# Mutating a nanobody against a carboxypeptidase-like regulatory domain

The surface this nanobody covers is a set of threonine-rich strands, dotted with charged side chains and bordered by proline-containing loops. It belongs to a carboxypeptidase-like regulatory domain-containing protein from Streptomycetaceae. All structures and binding effects here are computed, not measured.

Target: MHVNPPKHWGKYAGTVLGADDAGGTAPLAGATVRLDAKTSSHTLTTAEDGTFALWLDARDAPLTVTVTKDGYQPATAKVKIEKGETTIGDFTLKKAP

Starting nanobody: QVQLVESGGGLVQAGGSLRLSCAASGSTSRFDLMGWYRQAPGKQRELVAVINDYGGTYYADSVEGRSTISSDNAKNTVYLQLSSLKPEDTAVYYCNAIELDDGVPGSKYNYWGQGTQVTVSS

Predicted structure:
Amino acid sequence: MHVNPPKHWGKYAGTVLGADDAGGTAPLAGATVRLDAKTSSHTLTTAEDGTFALWLDARDAPLTVTVTKDGYQPATAKVKIEKGETTIGDFTLKKAP
Amino acid sequence: QVQLVESGGGLVQAGGSLRLSCAASGSTSRFDLMGWYRQAPGKQRELVAVINDYGGTYYADSVEGRSTISSDNAKNTVYLQLSSLKPEDTAVYYCNAIELDDGVPGSKYNYWGQGTQVTVSS
């Protein structure tokens, strides 16, 4: 059964990659993606292919997104969500200094 | 120009507590992410804790349950309360602040302090 999202909701999705010292990148599984919004917060964990996604109320945007993984430098972004749309926000984390 | 200045380090007995402070100057806007890293002699610098502008926090496993990061956004200041300190927590603690460029994902400006020494004795 396919369930349509509420009218005010949008989807935020992306992929987290880890950069190695040789200039390559690979999906970063098990990274923590924290989404903080006006009235809510969410914590996601990236899948084996480095992906994450969440539907949320677009009126609660902008989101402050913080991505962390042991051994890597955190990254953050401010993300606007539009109702009825998918917003893509990818991250590449560098190894911790 | 932005400067981060750490304070609150020192010598403390195992089991004790310290509160580290990091004050930023020279910025006209709030930082999007502030946090603490540490580096023990002969080891790589490791993340301890970060806090974002909504108050969302992350802690490294090694300090979770024994540390609290907080911020005073009006003062561009971040704090790290360390408790139940162990000799393994001995390190130089560095403040970090990240300022995003408008509309660009990821970190644009990455600022580091000069560090404050924390020494935990048996």

Numbering is sequential along each chain, not an antibody scheme. Residues belong to the nanobody unless marked as the target's. Each design is made from and compared with the current lead, initially the starting nanobody.

## Design 1: Pro105Tyr

Pro105 in CDR3 grazes target Ala77. In which direction does Pro105Tyr push predicted binding?

Prediction: Nowhere; it stays about level. Tyrosine rests against target Ala77 without evident benefit and is not kept.

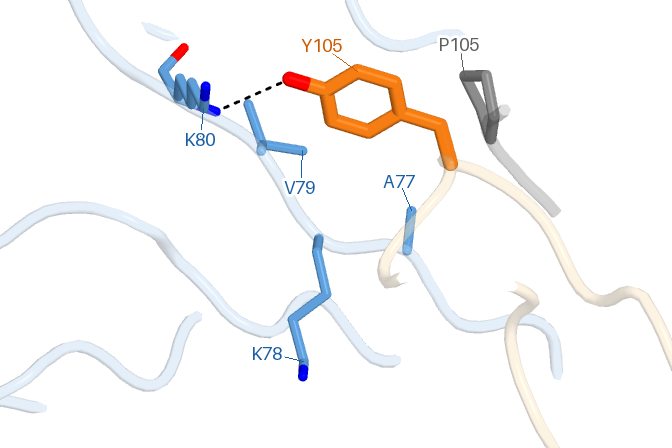
Pro105Tyr near target Ala77 and Lys78, with the old side chain gray, the new one orange and target residues blue. In every panel, a dashed line is a polar contact in that particular model; the discussion ignores those that don't recur across predictions.

## Design 2: Gly56Gln and Ser107Leu

Gly56 in CDR2 brushes target Arg34 and Asp36; Ser107 in CDR3 has no lasting contact. Is this variant predicted to be the better binder?

Prediction: No, worse. It has no reliable placement on the target, leaving the cause unclear.

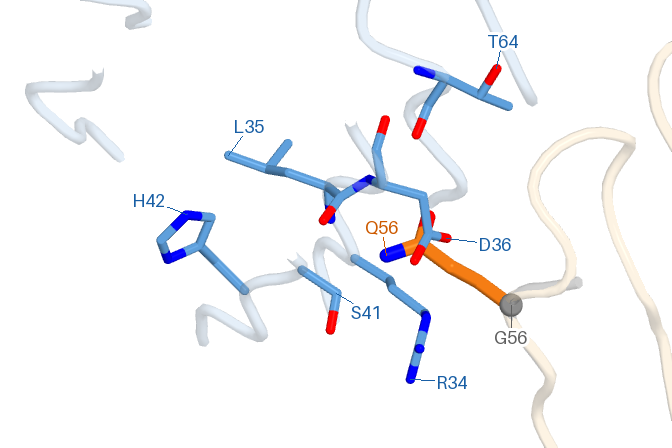
Gly56Gln near target Arg34 and Asp36.

## Design 3: Tyr58Asn and Asp102Glu

Tyr58 in CDR2 lies against target Thr68 and hydrogen-bonds to target Asp70; Asp102 in CDR3 has no stable partner. Do these mutations make a better or a worse predicted binder?

Prediction: A better binder, and both enter the current lead. Asn58 meets target Arg34 while Glu102 stays free. That suggests position 58 matters more, though neither mutation is tested alone.

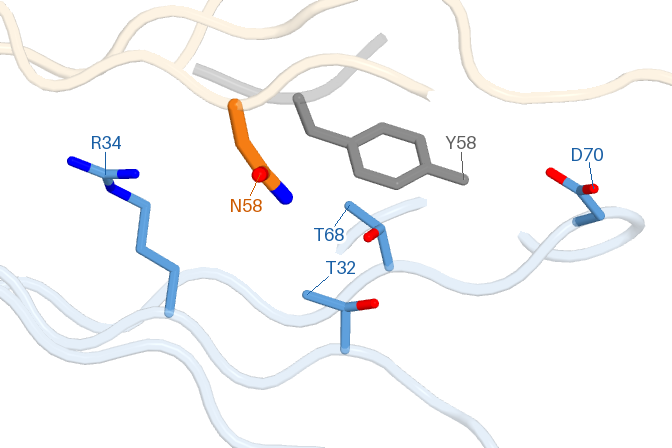
Tyr58Asn with target Arg34, Thr68 and Asp70.

## Design 4: Lys108Phe and Asn110Asp

In CDR3, Lys108 touches target Ala75, and Asn110 hydrogen-bonds to target Gln73 and the backbone of target Pro74. Which way does this pair push predicted binding?

Prediction: Downward. The new contacts are uncertain, but aspartate lacks asparagine's amide donor, so a backbone hydrogen bond may be lost.

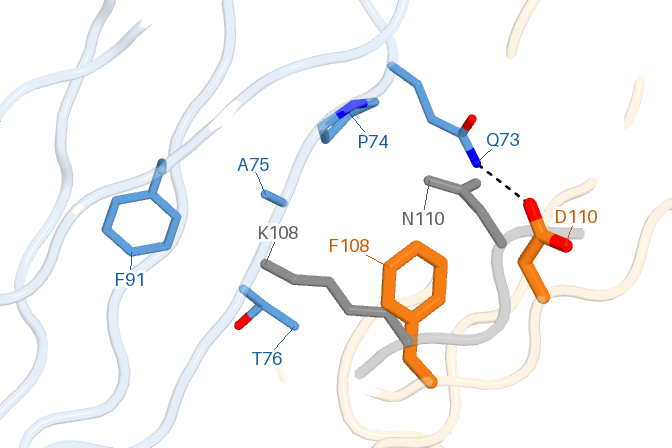
Lys108Phe and Asn110Asp with target Gln73, Pro74 and Ala75.

## Design 5: Asn52Ser and Gly56Arg

Asn52 in CDR2 hydrogen-bonds to target Asp36 and touches target Thr64; Gly56 skims target Arg34 and Asp36. Is this variant predicted to bind better?

Prediction: No, far worse. No dependable complex emerges. Serine may fall short of target Asp36, or arginine may repel target Arg34.

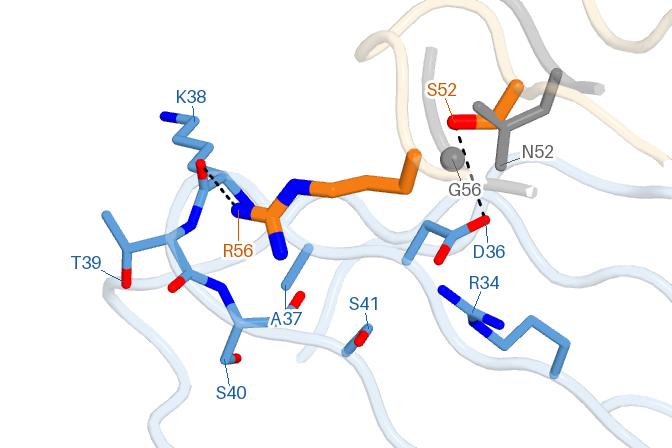
Asn52Ser and Gly56Arg near target Arg34 and Asp36.

## Design 6: Asn96Phe and Leu100Glu

In CDR3, Asn96 contacts target Pro74, and Leu100 covers target Thr76 and Ala77. Would you expect a better or a worse binder?

Prediction: A worse binder, with an unsettled position. Burying glutamate's charge where leucine sat could be costly, as could phenylalanine's bulk.

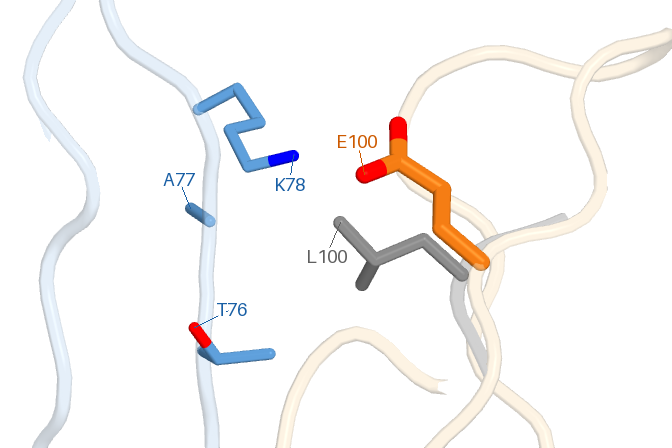
Leu100Glu beside target Thr76, Ala77 and Lys78.

## Design 7: Leu33Tyr and Leu100Phe

Leu33 in CDR1 nestles among target Thr66, Pro74 and Thr76, while Leu100 meets target Thr76 and Ala77. In which direction do two aromatic rings push predicted binding?

Prediction: Sharply downward. The rings may crowd these strands, although no trustworthy arrangement is available to confirm it.

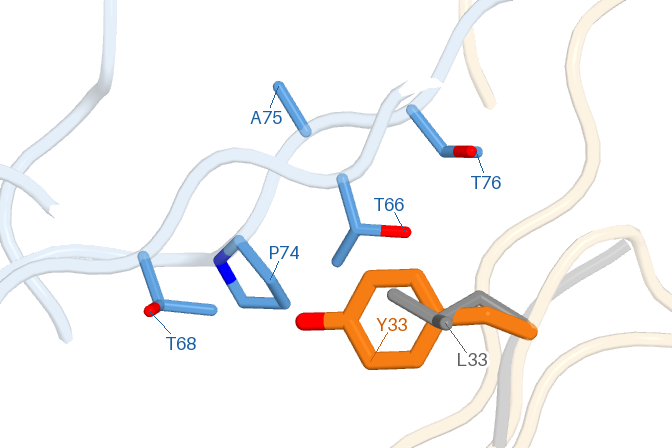
Leu33Tyr with target Thr66, Pro74 and Thr76.

## Design 8: Asn52Tyr and Tyr54Arg

Asn52 hydrogen-bonds to target Asp36. Its CDR2 neighbor Tyr54 lies over target Asp36 and Ala37 and hydrogen-bonds to the backbone of target Pro62. Is this variant predicted to be the better binder?

Prediction: No, far worse. Its docking is uncertain; replacing both residues plausibly dismantles the fit around target Asp36.

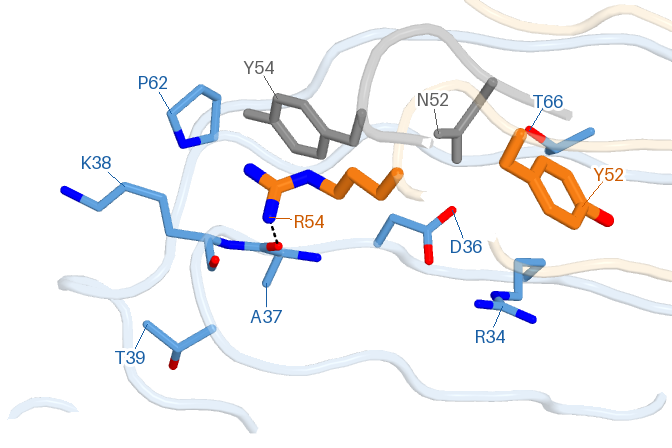
Asn52Tyr and Tyr54Arg with target Asp36, Ala37 and Pro62.

## Design 9: Asn52Arg and Asn110Ser

Asn52 hydrogen-bonds to target Asp36, and Asn110 to target Gln73 and Pro74. Does replacing both amides give a better or a worse predicted binder?

Prediction: A far worse binder, without a credible bound structure. Three Asn52 replacements now accompany large losses, suggesting its compact amide suits the site, though each comes with another mutation.

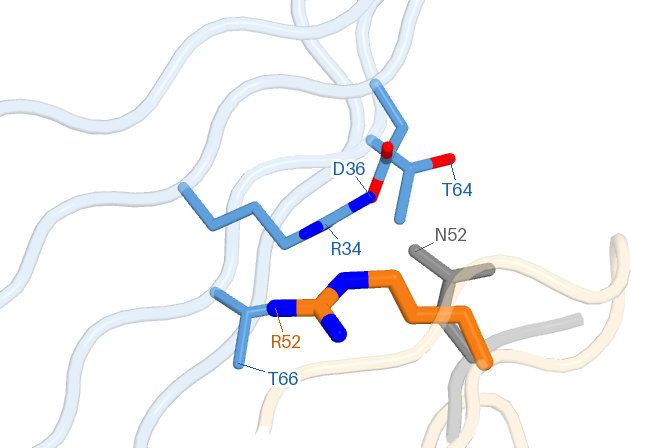
Asn52Arg among target Arg34, Asp36, Thr64 and Thr66.

## Design 10: Gly56Ser

Gly56, lacking a side chain, only just reaches target Arg34 and Asp36. Which way does Gly56Ser push predicted binding?

Prediction: Nowhere much, so glycine stays. Serine hydrogen-bonds to target Asp36, perhaps merely repaying the cost of displacing water.

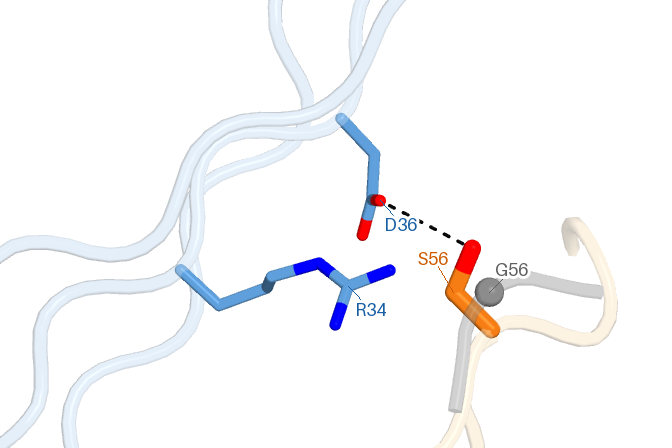
Gly56Ser beside target Arg34 and Asp36.

## Design 11: Asp32Thr and Leu100Ile

Asp32 in CDR1 forms a salt bridge with target Lys78; Leu100 rests on target Thr76 and Ala77. Is this variant predicted to bind better?

Prediction: Yes, far better, and both mutations join the current lead. Thr32 contacts target Thr76 and Lys78, and Ile100 spans target Thr76 through Lys78. Elsewhere, Asn52 gains a hydrogen bond to target Thr66, Leu47 replaces Leu33 against target Pro74, and Asn58 leaves target Arg34. Together, the two beta-branched side chains may fit this strand well enough to outweigh the lost salt bridge.

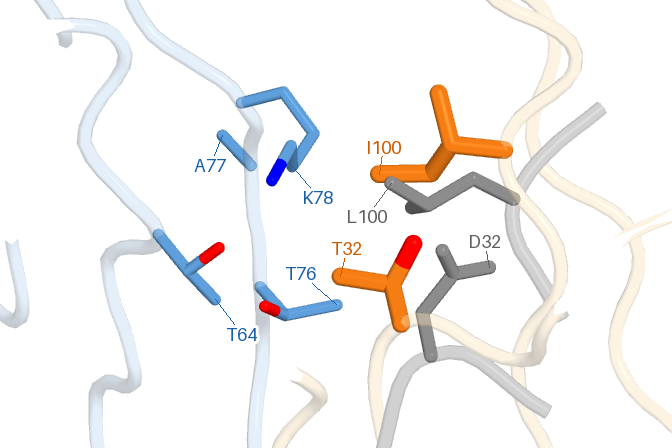
Asp32Thr and Leu100Ile with target Thr76, Ala77 and Lys78.

## Design 12: Leu33His and Lys108Ser

Leu33 now touches target Thr66 and Thr76, and Lys108 hydrogen-bonds to the latter's backbone. Should we expect a better or a worse binder?

Prediction: A worse binder. His33 hydrogen-bonds to both threonines and Ser108 keeps the backbone bond, but the nanobody shifts, separating Thr32 from target Thr76 and Lys78. The added polar bonds apparently fail to offset lost packing.

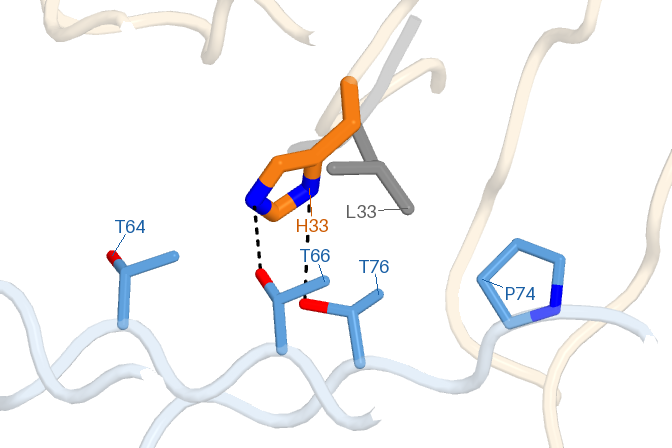
Leu33His with target Thr66 and Thr76.

## Design 13: Ile100Leu and Lys108Tyr

Ile100 spans target Thr76 through Lys78, while Lys108 holds the backbone of target Thr76. In which direction do these mutations push predicted binding?

Prediction: Downward. Leu100 misses target Ala77, and Tyr108 trades the hydrogen bond for contact with target Ala75. Either could loosen the hold on this strand.

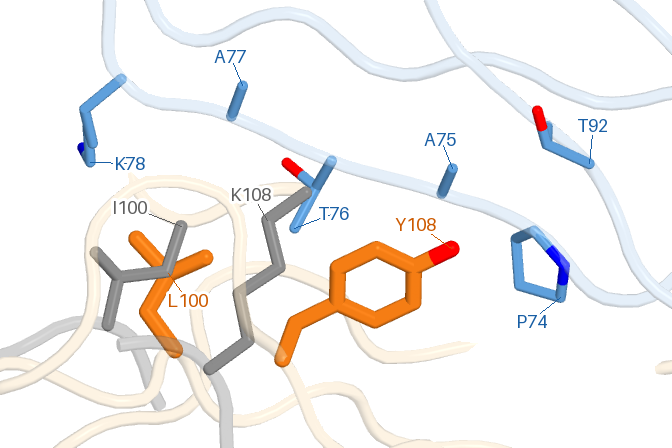
Ile100Leu and Lys108Tyr along target Ala75 through Lys78.

## Design 14: Asp53Ser and Gly56Ser

Asp53 in CDR2 hydrogen-bonds to target Thr64 and forms a salt bridge with target Lys78; Gly56 grazes target Arg34 and Asp36. Is this variant predicted to be the better binder?

Prediction: No, far worse. The nanobody docks differently, with Ser53 brushing target Leu54 and Ser56 against target Trp9. Since Gly56Ser alone is neutral in an earlier lead, losing the Asp53 carboxylate is the likelier cause.

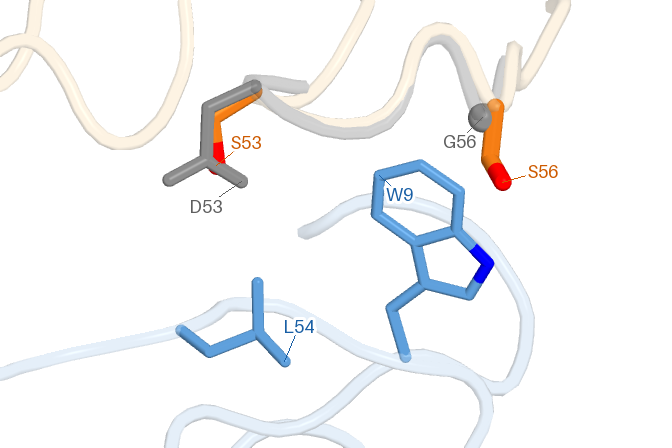
Asp53Ser and Gly56Ser with target Trp9 and Leu54.

## Design 15: Tyr54His

Tyr54 covers target Asp36, Ala37, Lys38 and Thr64 and hydrogen-bonds to the backbone of target Pro62. Does histidine make a better or a worse predicted binder?

Prediction: A far worse binder. His54 touches target Asp36 and hydrogen-bonds to target Thr64, but the smaller ring seems unable to cover the adjoining loops.

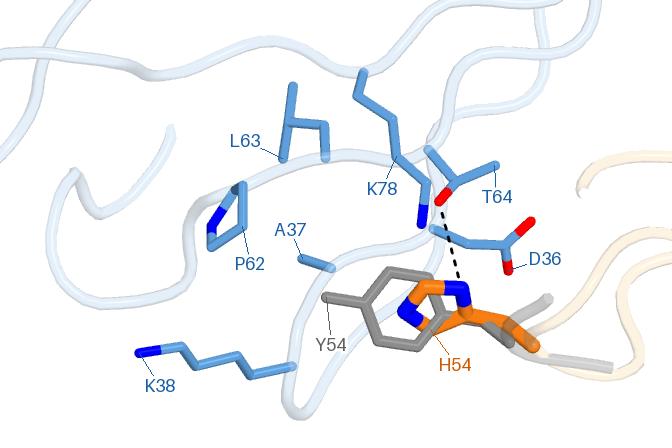
Tyr54His with target Asp36, Ala37, Lys38, Pro62 and Thr64.

## Design 16: Asn58Tyr and Ile100Leu

Asn58 now touches target Thr68, and Ile100 lies along target Thr76 through Lys78. Which way does restoring both starting residues push predicted binding?

Prediction: Steeply downward, with no reliable docking. This second loss involving Ile100Leu suggests isoleucine's shape matters, but Tyr58 may share the blame.

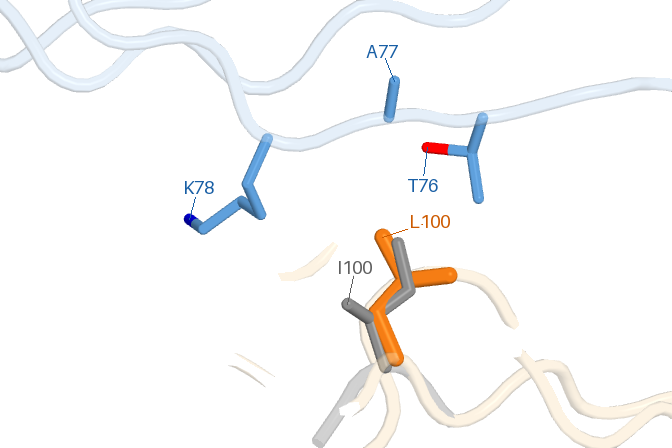
Ile100Leu beside target Thr76, Ala77 and Lys78.

## Design 17: Gly56Tyr

Gly56 still makes only glancing contact with target Arg34 and Asp36. Is the Gly56Tyr variant predicted to be the better binder?

Prediction: Yes, far better, and it becomes the current lead. Tyr56 settles against target Arg34 and Thr66, probably covering surface that glycine and serine leave exposed. Val50 also replaces Tyr37 against target Pro74, while Leu33 leaves target Thr66.

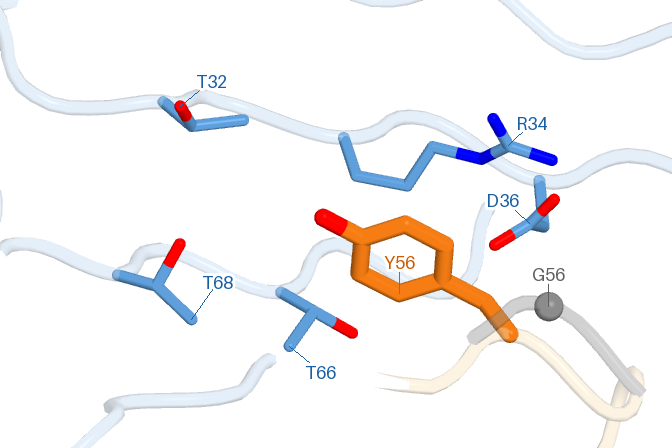
Gly56Tyr with target Arg34, Asp36 and Thr66.

## What this target wants from a binder

The best design overall carries Asp32Thr, Gly56Tyr, Tyr58Asn, Leu100Ile and Asp102Glu. It is predicted to bind far better than the start, through a confidently modelled interface.

Final nanobody: QVQLVESGGGLVQAGGSLRLSCAASGSTSRFTLMGWYRQAPGKQRELVAVINDYGYTNYADSVEGRSTISSDNAKNTVYLQLSSLKPEDTAVYYCNAIEIDEGVPGSKYNYWGQGTQVTVSS

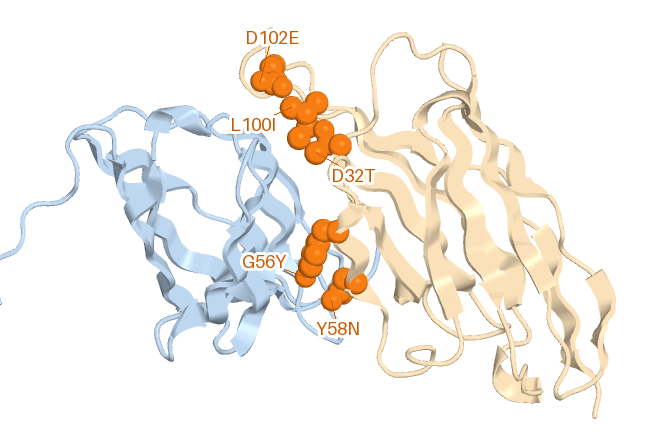
The final complex, target pale blue and nanobody pale orange, with mutated side chains as orange spheres.

In CDR2, the predictions favor short polar residues alongside broad rings. Asn52 hydrogen-bonds to target Asp36 and Thr66, and acidic Asp53 links target Thr64 and Lys78. Tyr54 covers target Asp36, Ala37 and Thr64, while Tyr56 covers target Arg34 and Thr66. These tyrosines have the clearest support, each coming from a single mutation.

Along target Thr76 through Lys78, the predictions favor compact packing from Thr32, Leu33 and Ile100, plus a hydrogen bond from Lys108 to the target backbone, although this evidence comes from paired mutations. Leu47 and Val50 meet target Pro74, and framework Arg45 and Trp112 meet target Pro97.

The predictions argue against replacing Asn52 or Asp53, shrinking Tyr54, or placing rings at 33 and 100 or a negative charge at 100. An extra hydrogen bond does not guarantee a gain; on this surface, a close fit appears to count for more.